# Mutating a minibinder against a streptococcal STAS-like domain

The target is a STAS-like domain-containing protein from Streptococcus.

Target sequence: MGTLIVKDIIESTLATTRDKGEKFFPYLKEQVDCYENVYIDFTGIKRIIPSFVNTGIAPLLEYMTREELERKLIYLPNDISSVFLTVISDSFDNTLKAINEGIRTDIEKDNH

Starting binder sequence: SDDEDMIGLVELLRYLAARLARAPPSDRNRRLLREARDLRAAAKRVYRRKARGEDPGADETMDRIADEMERLFLEARR

Backbone model:
């Protein structure tokens, strides 16, 4: 079981940019590859926006089903704001829509 | 930074309003959309005041706006 403290990894209270998500993702991928469950701890994070989730979490959908991903990821703190949950869920919806429609992400096609 | 935080709040309110604008029409969703748009306008006014150096109470007002945004996200979640 792995635990990732987002604030410590991105060195900010603001989970708000693509590059912060890109910084976070390798840590998440490593833990998901090693453990059955991974805790993502948003303690101390004041803001989250889609660009962070789209680059930092949602790319795991290239490697597993949404069902498997949702079983693997456990968000902390236990009373996490609905803002976080909504932004994450919508990012998964949009990422799956793009995958299912054959729309290539920059990550997938050209190593952009 | 305080600037990045305030811009993030305005962006989240735009995101919430866009989400509500695409939701099925209902009296509830129309109310939530109006509230989200009103909150976004309020956040933009506070941001502009702070950028001009007119800052008494801006941080407290932004905290209240963020709290109301969280309530709207909770009500909009379905």
């Amino acid at each position: 079981m792995g635990t990732l403290i987002v604030k410590d990894i991105i060195e900010s209270t603001l989970a708000t940019t693509r590059d912060k998500g890109e910084k976070f993702f390798p840590y998440l991928k490593e833990q998901v590859d090693c453990y059955e469950n991974v805790y993502i701890d948003f303690t101390g994070i004041k803001r989250i926006i889609p660009s962070f989730v789209n680059t930092g979490i949602a790319p795991l959908l290239e490697y597993m089903t949404r069902e498997e991903l949702e079983r693997k990821l456990i968000y902390l703190p236990n009373d996490i704001s609905s803002v976080f949950l909504t932004v994450i869920s919508d990012s998964f919806d949009n990422t799956l829509k793009a995958i299912n429609e054959g729309i290539r992400t920059d990550i997938e096609k050209d190593n952009h | 930074s305080d600037d990045e935080d305030m811009i993030g709040l305005v962006e989240l309110l735009r995101y919430l309003a866009a989400r509500l604008a695409r939701a099925p029409p209902s009296d509830r969703n129309r109310r939530l959309l109006r509230e989200a748009r009103d909150l976004r306008a309020a956040a933009k006014r506070v941001y502009r005041r702070k950028a001009r150096g007119e800052d008494p109470g801006a941080d407290e007002t932004m905290d209240r706006i963020a709290d109301e945004m969280e309530r709207l996200f909770l009500e909009a979640r379905r």

All structures and binding outcomes here are computational predictions, and none has been measured.

## 1. A66→S

With A66→S, the modelled interaction gets stronger. Alanine on binder helix 3 only grazes the target's loop residue R47, whereas serine hydrogen-bonds to it. That bond plausibly outweighs the loss of packing between binder D5 and the same arginine. The candidate becomes the incumbent, the best design so far.

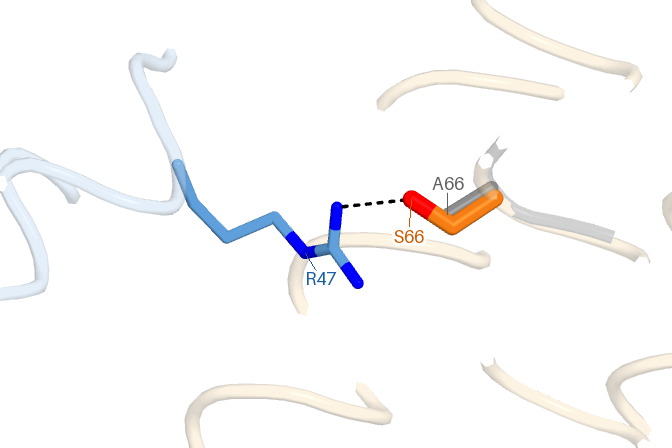
A66→S beside target R47, with the old side chain gray, the new one orange and the target residue blue. Dashes in these pictures mark polar contacts in a single prediction; the discussion ignores those that don't recur across predictions.

## 2. R77→Q

R77→Q is predicted to bind more weakly than the incumbent and is dropped. Glutamine keeps this helix 3 position's hydrogen bond to target T86 but loses arginine's packing against target S82, perhaps because it is shorter. A backbone hydrogen bond from binder L74 to target S82 also disappears.

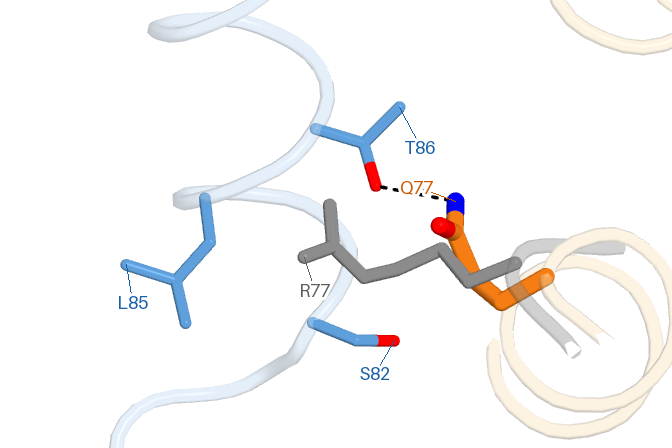
R77→Q with target S82, L85 and T86.

## 3. E70→Q

E70→Q scores level with the incumbent, which stays. On helix 3, glutamate's hydrogen bond to target S81 gives way to glutamine's packing against target V83. The exchange appears even, suggesting that the negative charge is dispensable.

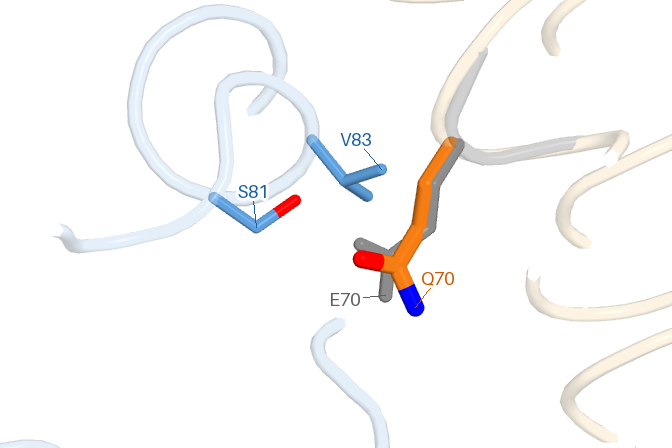
E70→Q with target S81 and V83.

## 4. S66→R/F73→Y

S66→R/F73→Y scores far below the incumbent and is discarded. In the incumbent's helix 3, S66 hydrogen-bonds to target R47 and F73 rests against target V83 and T86. The candidate cannot be placed reliably, so its contacts are unknown. Arginine might repel target R47, but this pair does not separate the two effects.

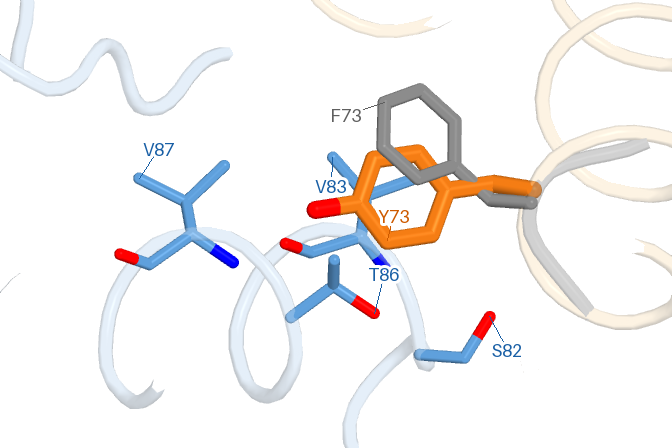
F73→Y laid onto the earlier design's pose, with target S82, V83, T86 and V87.

## 5. D5→E/R19→K

The modelled interaction gets weaker with D5→E/R19→K, both on helix 1, and neither mutation is kept. Aspartate forms salt bridges with target K46 and R47; the longer glutamate gains packing against R47 but loses K46 altogether. Lysine reproduces arginine's contact with target T86 and salt bridge to target D90. Position 5 shows the visible change, though either mutation could contribute.

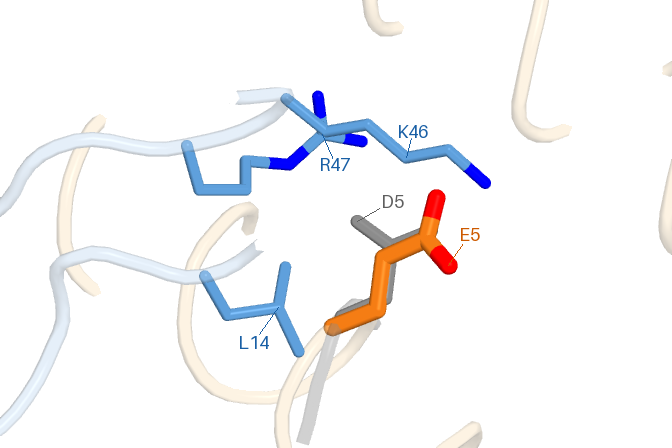
D5→E with target L14, K46 and R47.

## 6. F73→Y

On its own, F73→Y scores below the incumbent and is set aside. Tyrosine meets target V83 and T86 just as phenylalanine does. Elsewhere, binder D5 regains packing against target R47, and binder L74 loses its backbone bond to target S82. The added hydroxyl may fit poorly against this partly nonpolar patch.

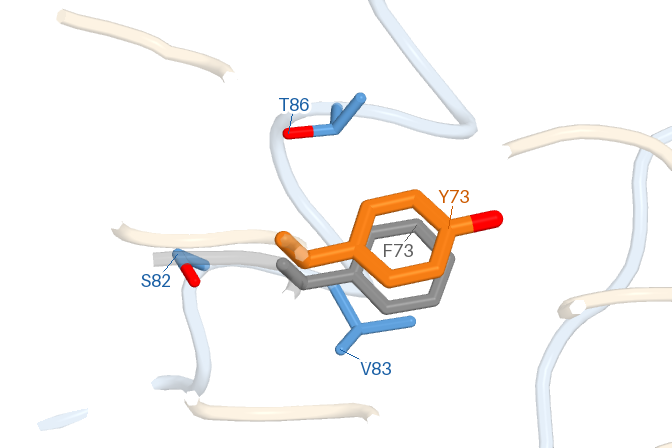
F73→Y with target S82, V83 and T86.

## 7. G8→L/F73→Y

G8→L/F73→Y is predicted to bind far more weakly, and the incumbent stands. Glycine on helix 1 brushes target I49 and F73 lies against target V83 and T86, but the candidate yields no dependable arrangement to compare. Because tyrosine alone costs less, the bulky leucine probably adds to the penalty, perhaps through crowding.

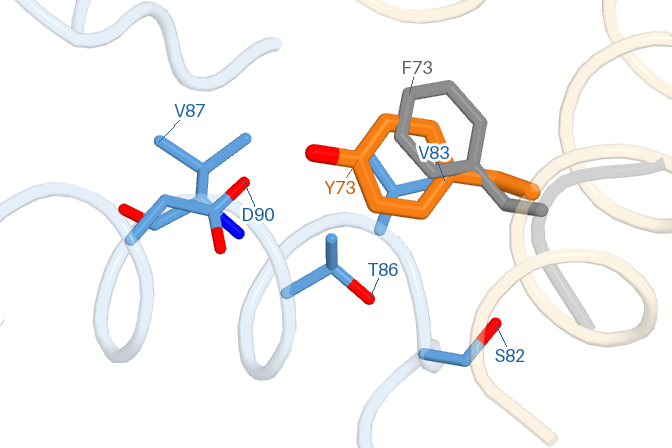
F73→Y laid onto the earlier design's pose, with target S82, V83, T86, V87 and D90.

## 8. L74→A

L74→A scores above the incumbent and replaces it. Leucine on helix 3 bonds to target S82 through its backbone, while alanine makes only glancing contact. The contacts do not explain the gain, though a smaller side chain may let the helix settle more comfortably.

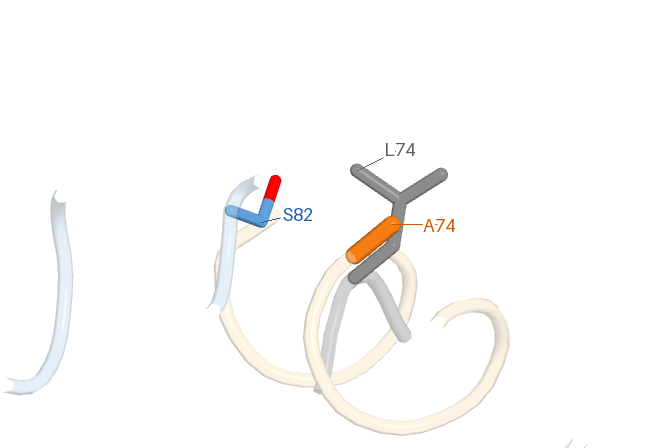
L74→A beside target S82.

## 9. D5→E

With D5→E alone, the modelled interaction gets much weaker, so aspartate stays. Glutamate retains contact with target L14 and both salt bridges, to target K46 and R47. It adds a backbone hydrogen bond with R47 but stops packing against K46. Both glutamate candidates lose that packing, suggesting that the shorter acid fits this loop better.

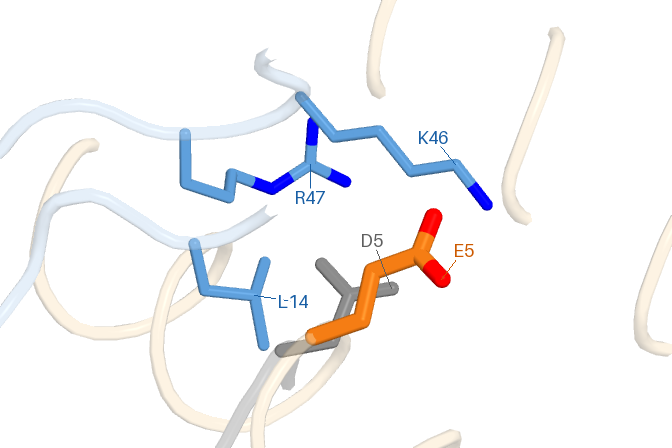
D5→E with target L14, K46 and R47.

## 10. L9→Q

L9→Q falls far below the incumbent in score and is not retained. Both side chains lie against target R47 from helix 1, and glutamine even adds a hydrogen bond. Contacts alone do not account for the drop; burying a polar amide in place of leucine may cost more than the bond returns.

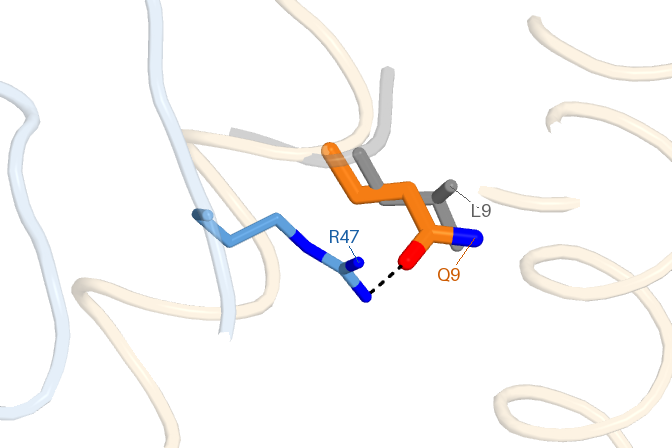
L9→Q beside target R47.

## 11. R40→H

R40→H is predicted to bind more tightly and becomes the incumbent. Neither side chain at this helix 2 position makes lasting contact with the target. Binder D5 recovers its packing against target R47, but the effect is presumably indirect and its cause is unclear.

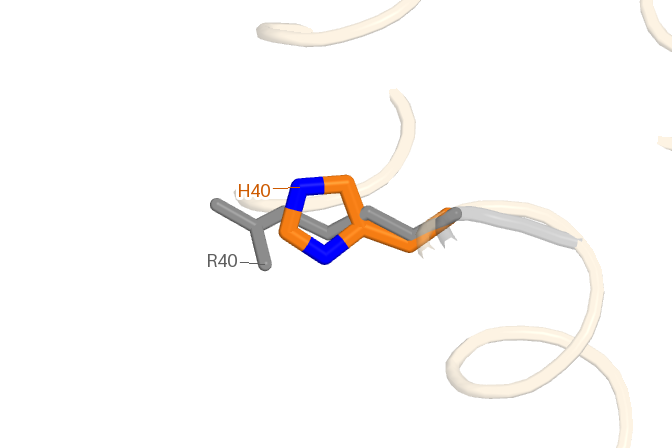
R40→H, with no target residue close enough to be drawn.

## 12. G8→A/Y47→F

The modelled interaction gets stronger with G8→A/Y47→F, and both mutations carry forward. Where glycine only skims target I49, alanine nestles against target R47 and I49; it also generally stabilizes helices. Binder position 47, on helix 2, has no consistent target contact before or after. Binder Y15 gains contact with target V87, while binder R77 loses its hydrogen bond to target T86. Alanine offers the more direct explanation, but neither mutation is tested alone.

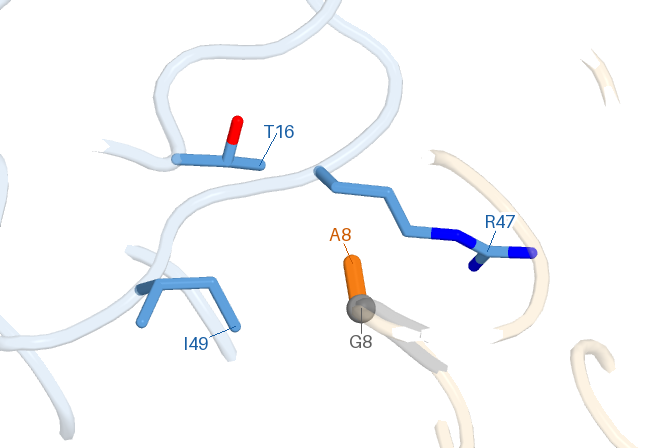
G8→A with target T16, R47 and I49.

## 13. E11→D

E11→D leaves predicted binding essentially unchanged and is not adopted. Glutamate on helix 1 leans against target I49, whereas the shorter aspartate makes no persistent contact. Binder A8 also loses touch with that isoleucine, so neither contact appears essential.

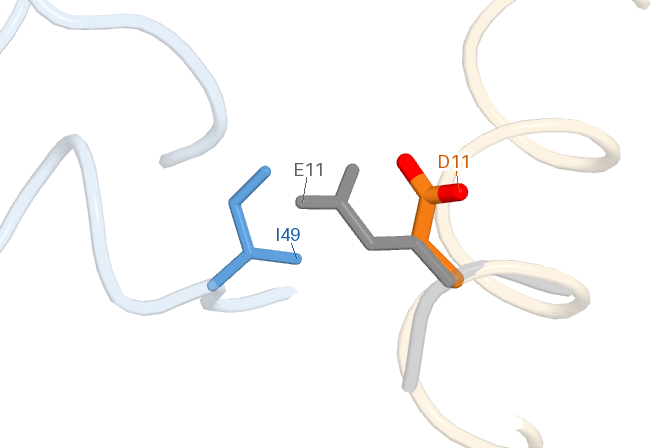
E11→D near target I49.

## 14. A74→D

A74→D scores about the same as the incumbent, so alanine remains. Aspartate turns a faint contact with target S82 into a hydrogen bond, while binder A8 loses its packing against target I49. Position 74 seems to accept a small side chain of either polarity, with no net reward for the bond.

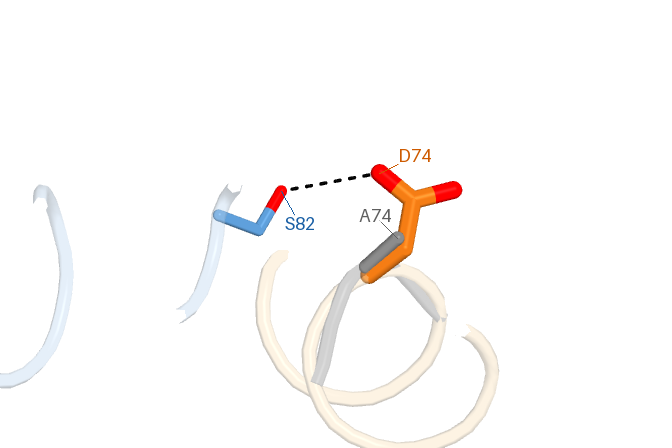
A74→D beside target S82.

## 15. E11→T

The modelled interaction holds steady with E11→T, and the incumbent is retained. Threonine takes over glutamate's contact with target I49, suggesting that position 11 needs neither a charge nor a long side chain.

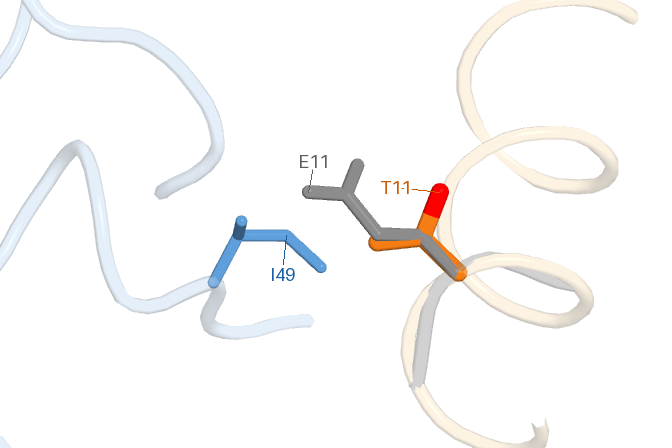
E11→T beside target I49.

## 16. F73→L

F73→L is predicted to bind much more weakly and is rejected. Phenylalanine spans target S82, V83 and T86; leucine reaches only the last two. Binder A8, Y15 and R77 also lose contact with target I49, V87 and L85, respectively. Taken with the tyrosine result, this suggests that an unsubstituted aromatic ring helps seat both binding helices.

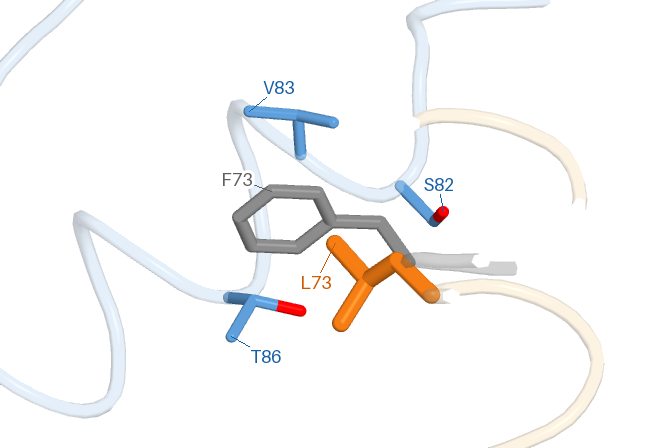
F73→L with target S82, V83 and T86.

## 17. A8→E

A8→E scores below the incumbent, which keeps its alanine. Glutamate still meets target R47, without forming a salt bridge, and trades target I49 for T16. Binder L12 gains contact with target R47, but binder D5 loses target L14. As with leucine, the larger side chain may crowd this position and shift helix 1.

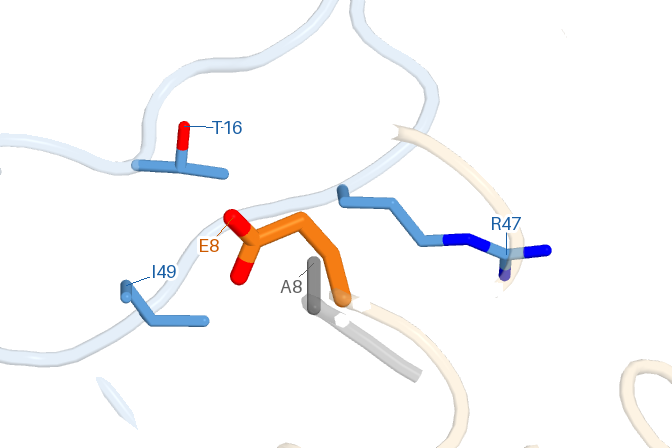
A8→E with target T16, R47 and I49.

## 18. E11→P

With E11→P, the modelled interaction gets far weaker, and the mutation is discarded. Contact with target I49 becomes marginal, while binder D5 loses target L14 and binder Y15 loses target V87. Since aspartate and threonine are tolerated, the likely cause is the backbone: proline lacks an amide hydrogen and tends to distort helices.

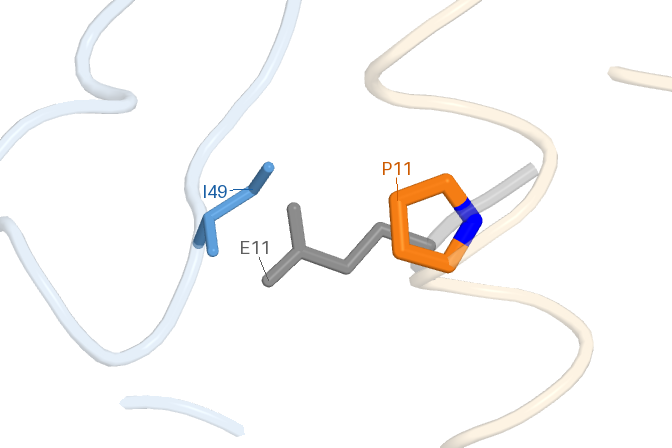
E11→P near target I49.

## What the predictions favor

The best design is candidate 12, which carries G8→A/R40→H/Y47→F/A66→S/L74→A. It scores far above the starting binder and has a confidently predicted interface.

Final binder sequence: SDDEDMIALVELLRYLAARLARAPPSDRNRRLLREARDLHAAAKRVFRRKARGEDPGADETMDRISDEMERLFAEARR

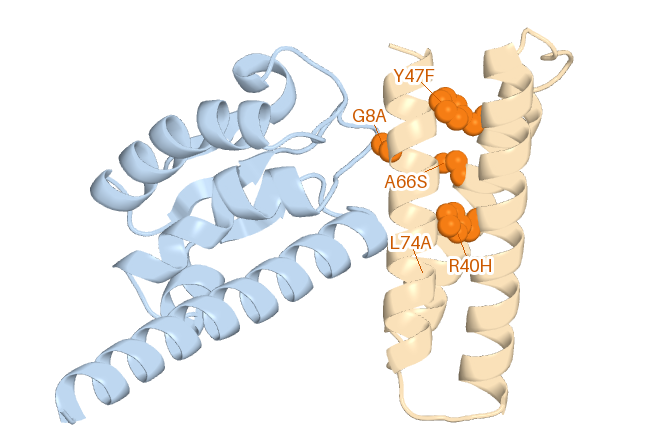
The final complex, with the target pale blue, the binder pale orange and side chains that differ from the start as orange spheres.

At the target's basic K46–R47 loop, the predictions favor a short acid at binder position 5, a nonpolar leucine at 9 and a small hydrogen-bonding serine at 66. Alanine suits position 8, against target R47 and I49, although its gain comes paired with Y47→F. On the target's helical S82–T86 surface, they favor phenylalanine at binder position 73, a small residue at 74 and arginine over glutamine at 77.

Other contacts are present but not tested individually. Binder E4 and R19 form salt bridges with target K20 and D90, respectively. Binder L12 covers target I49 and V83, and binder Y15 lies against target P50 and V87 while hydrogen-bonding to D90.

Binder positions 11 and 70 tolerate the polar replacements tried. The predictions disfavor glutamate at 5, large side chains at 8, glutamine at 9, proline at 11, and tyrosine or leucine at 73. Overall, they favor side chains of closely matched size on intact helices, and an extra hydrogen bond alone does not reliably improve predicted binding.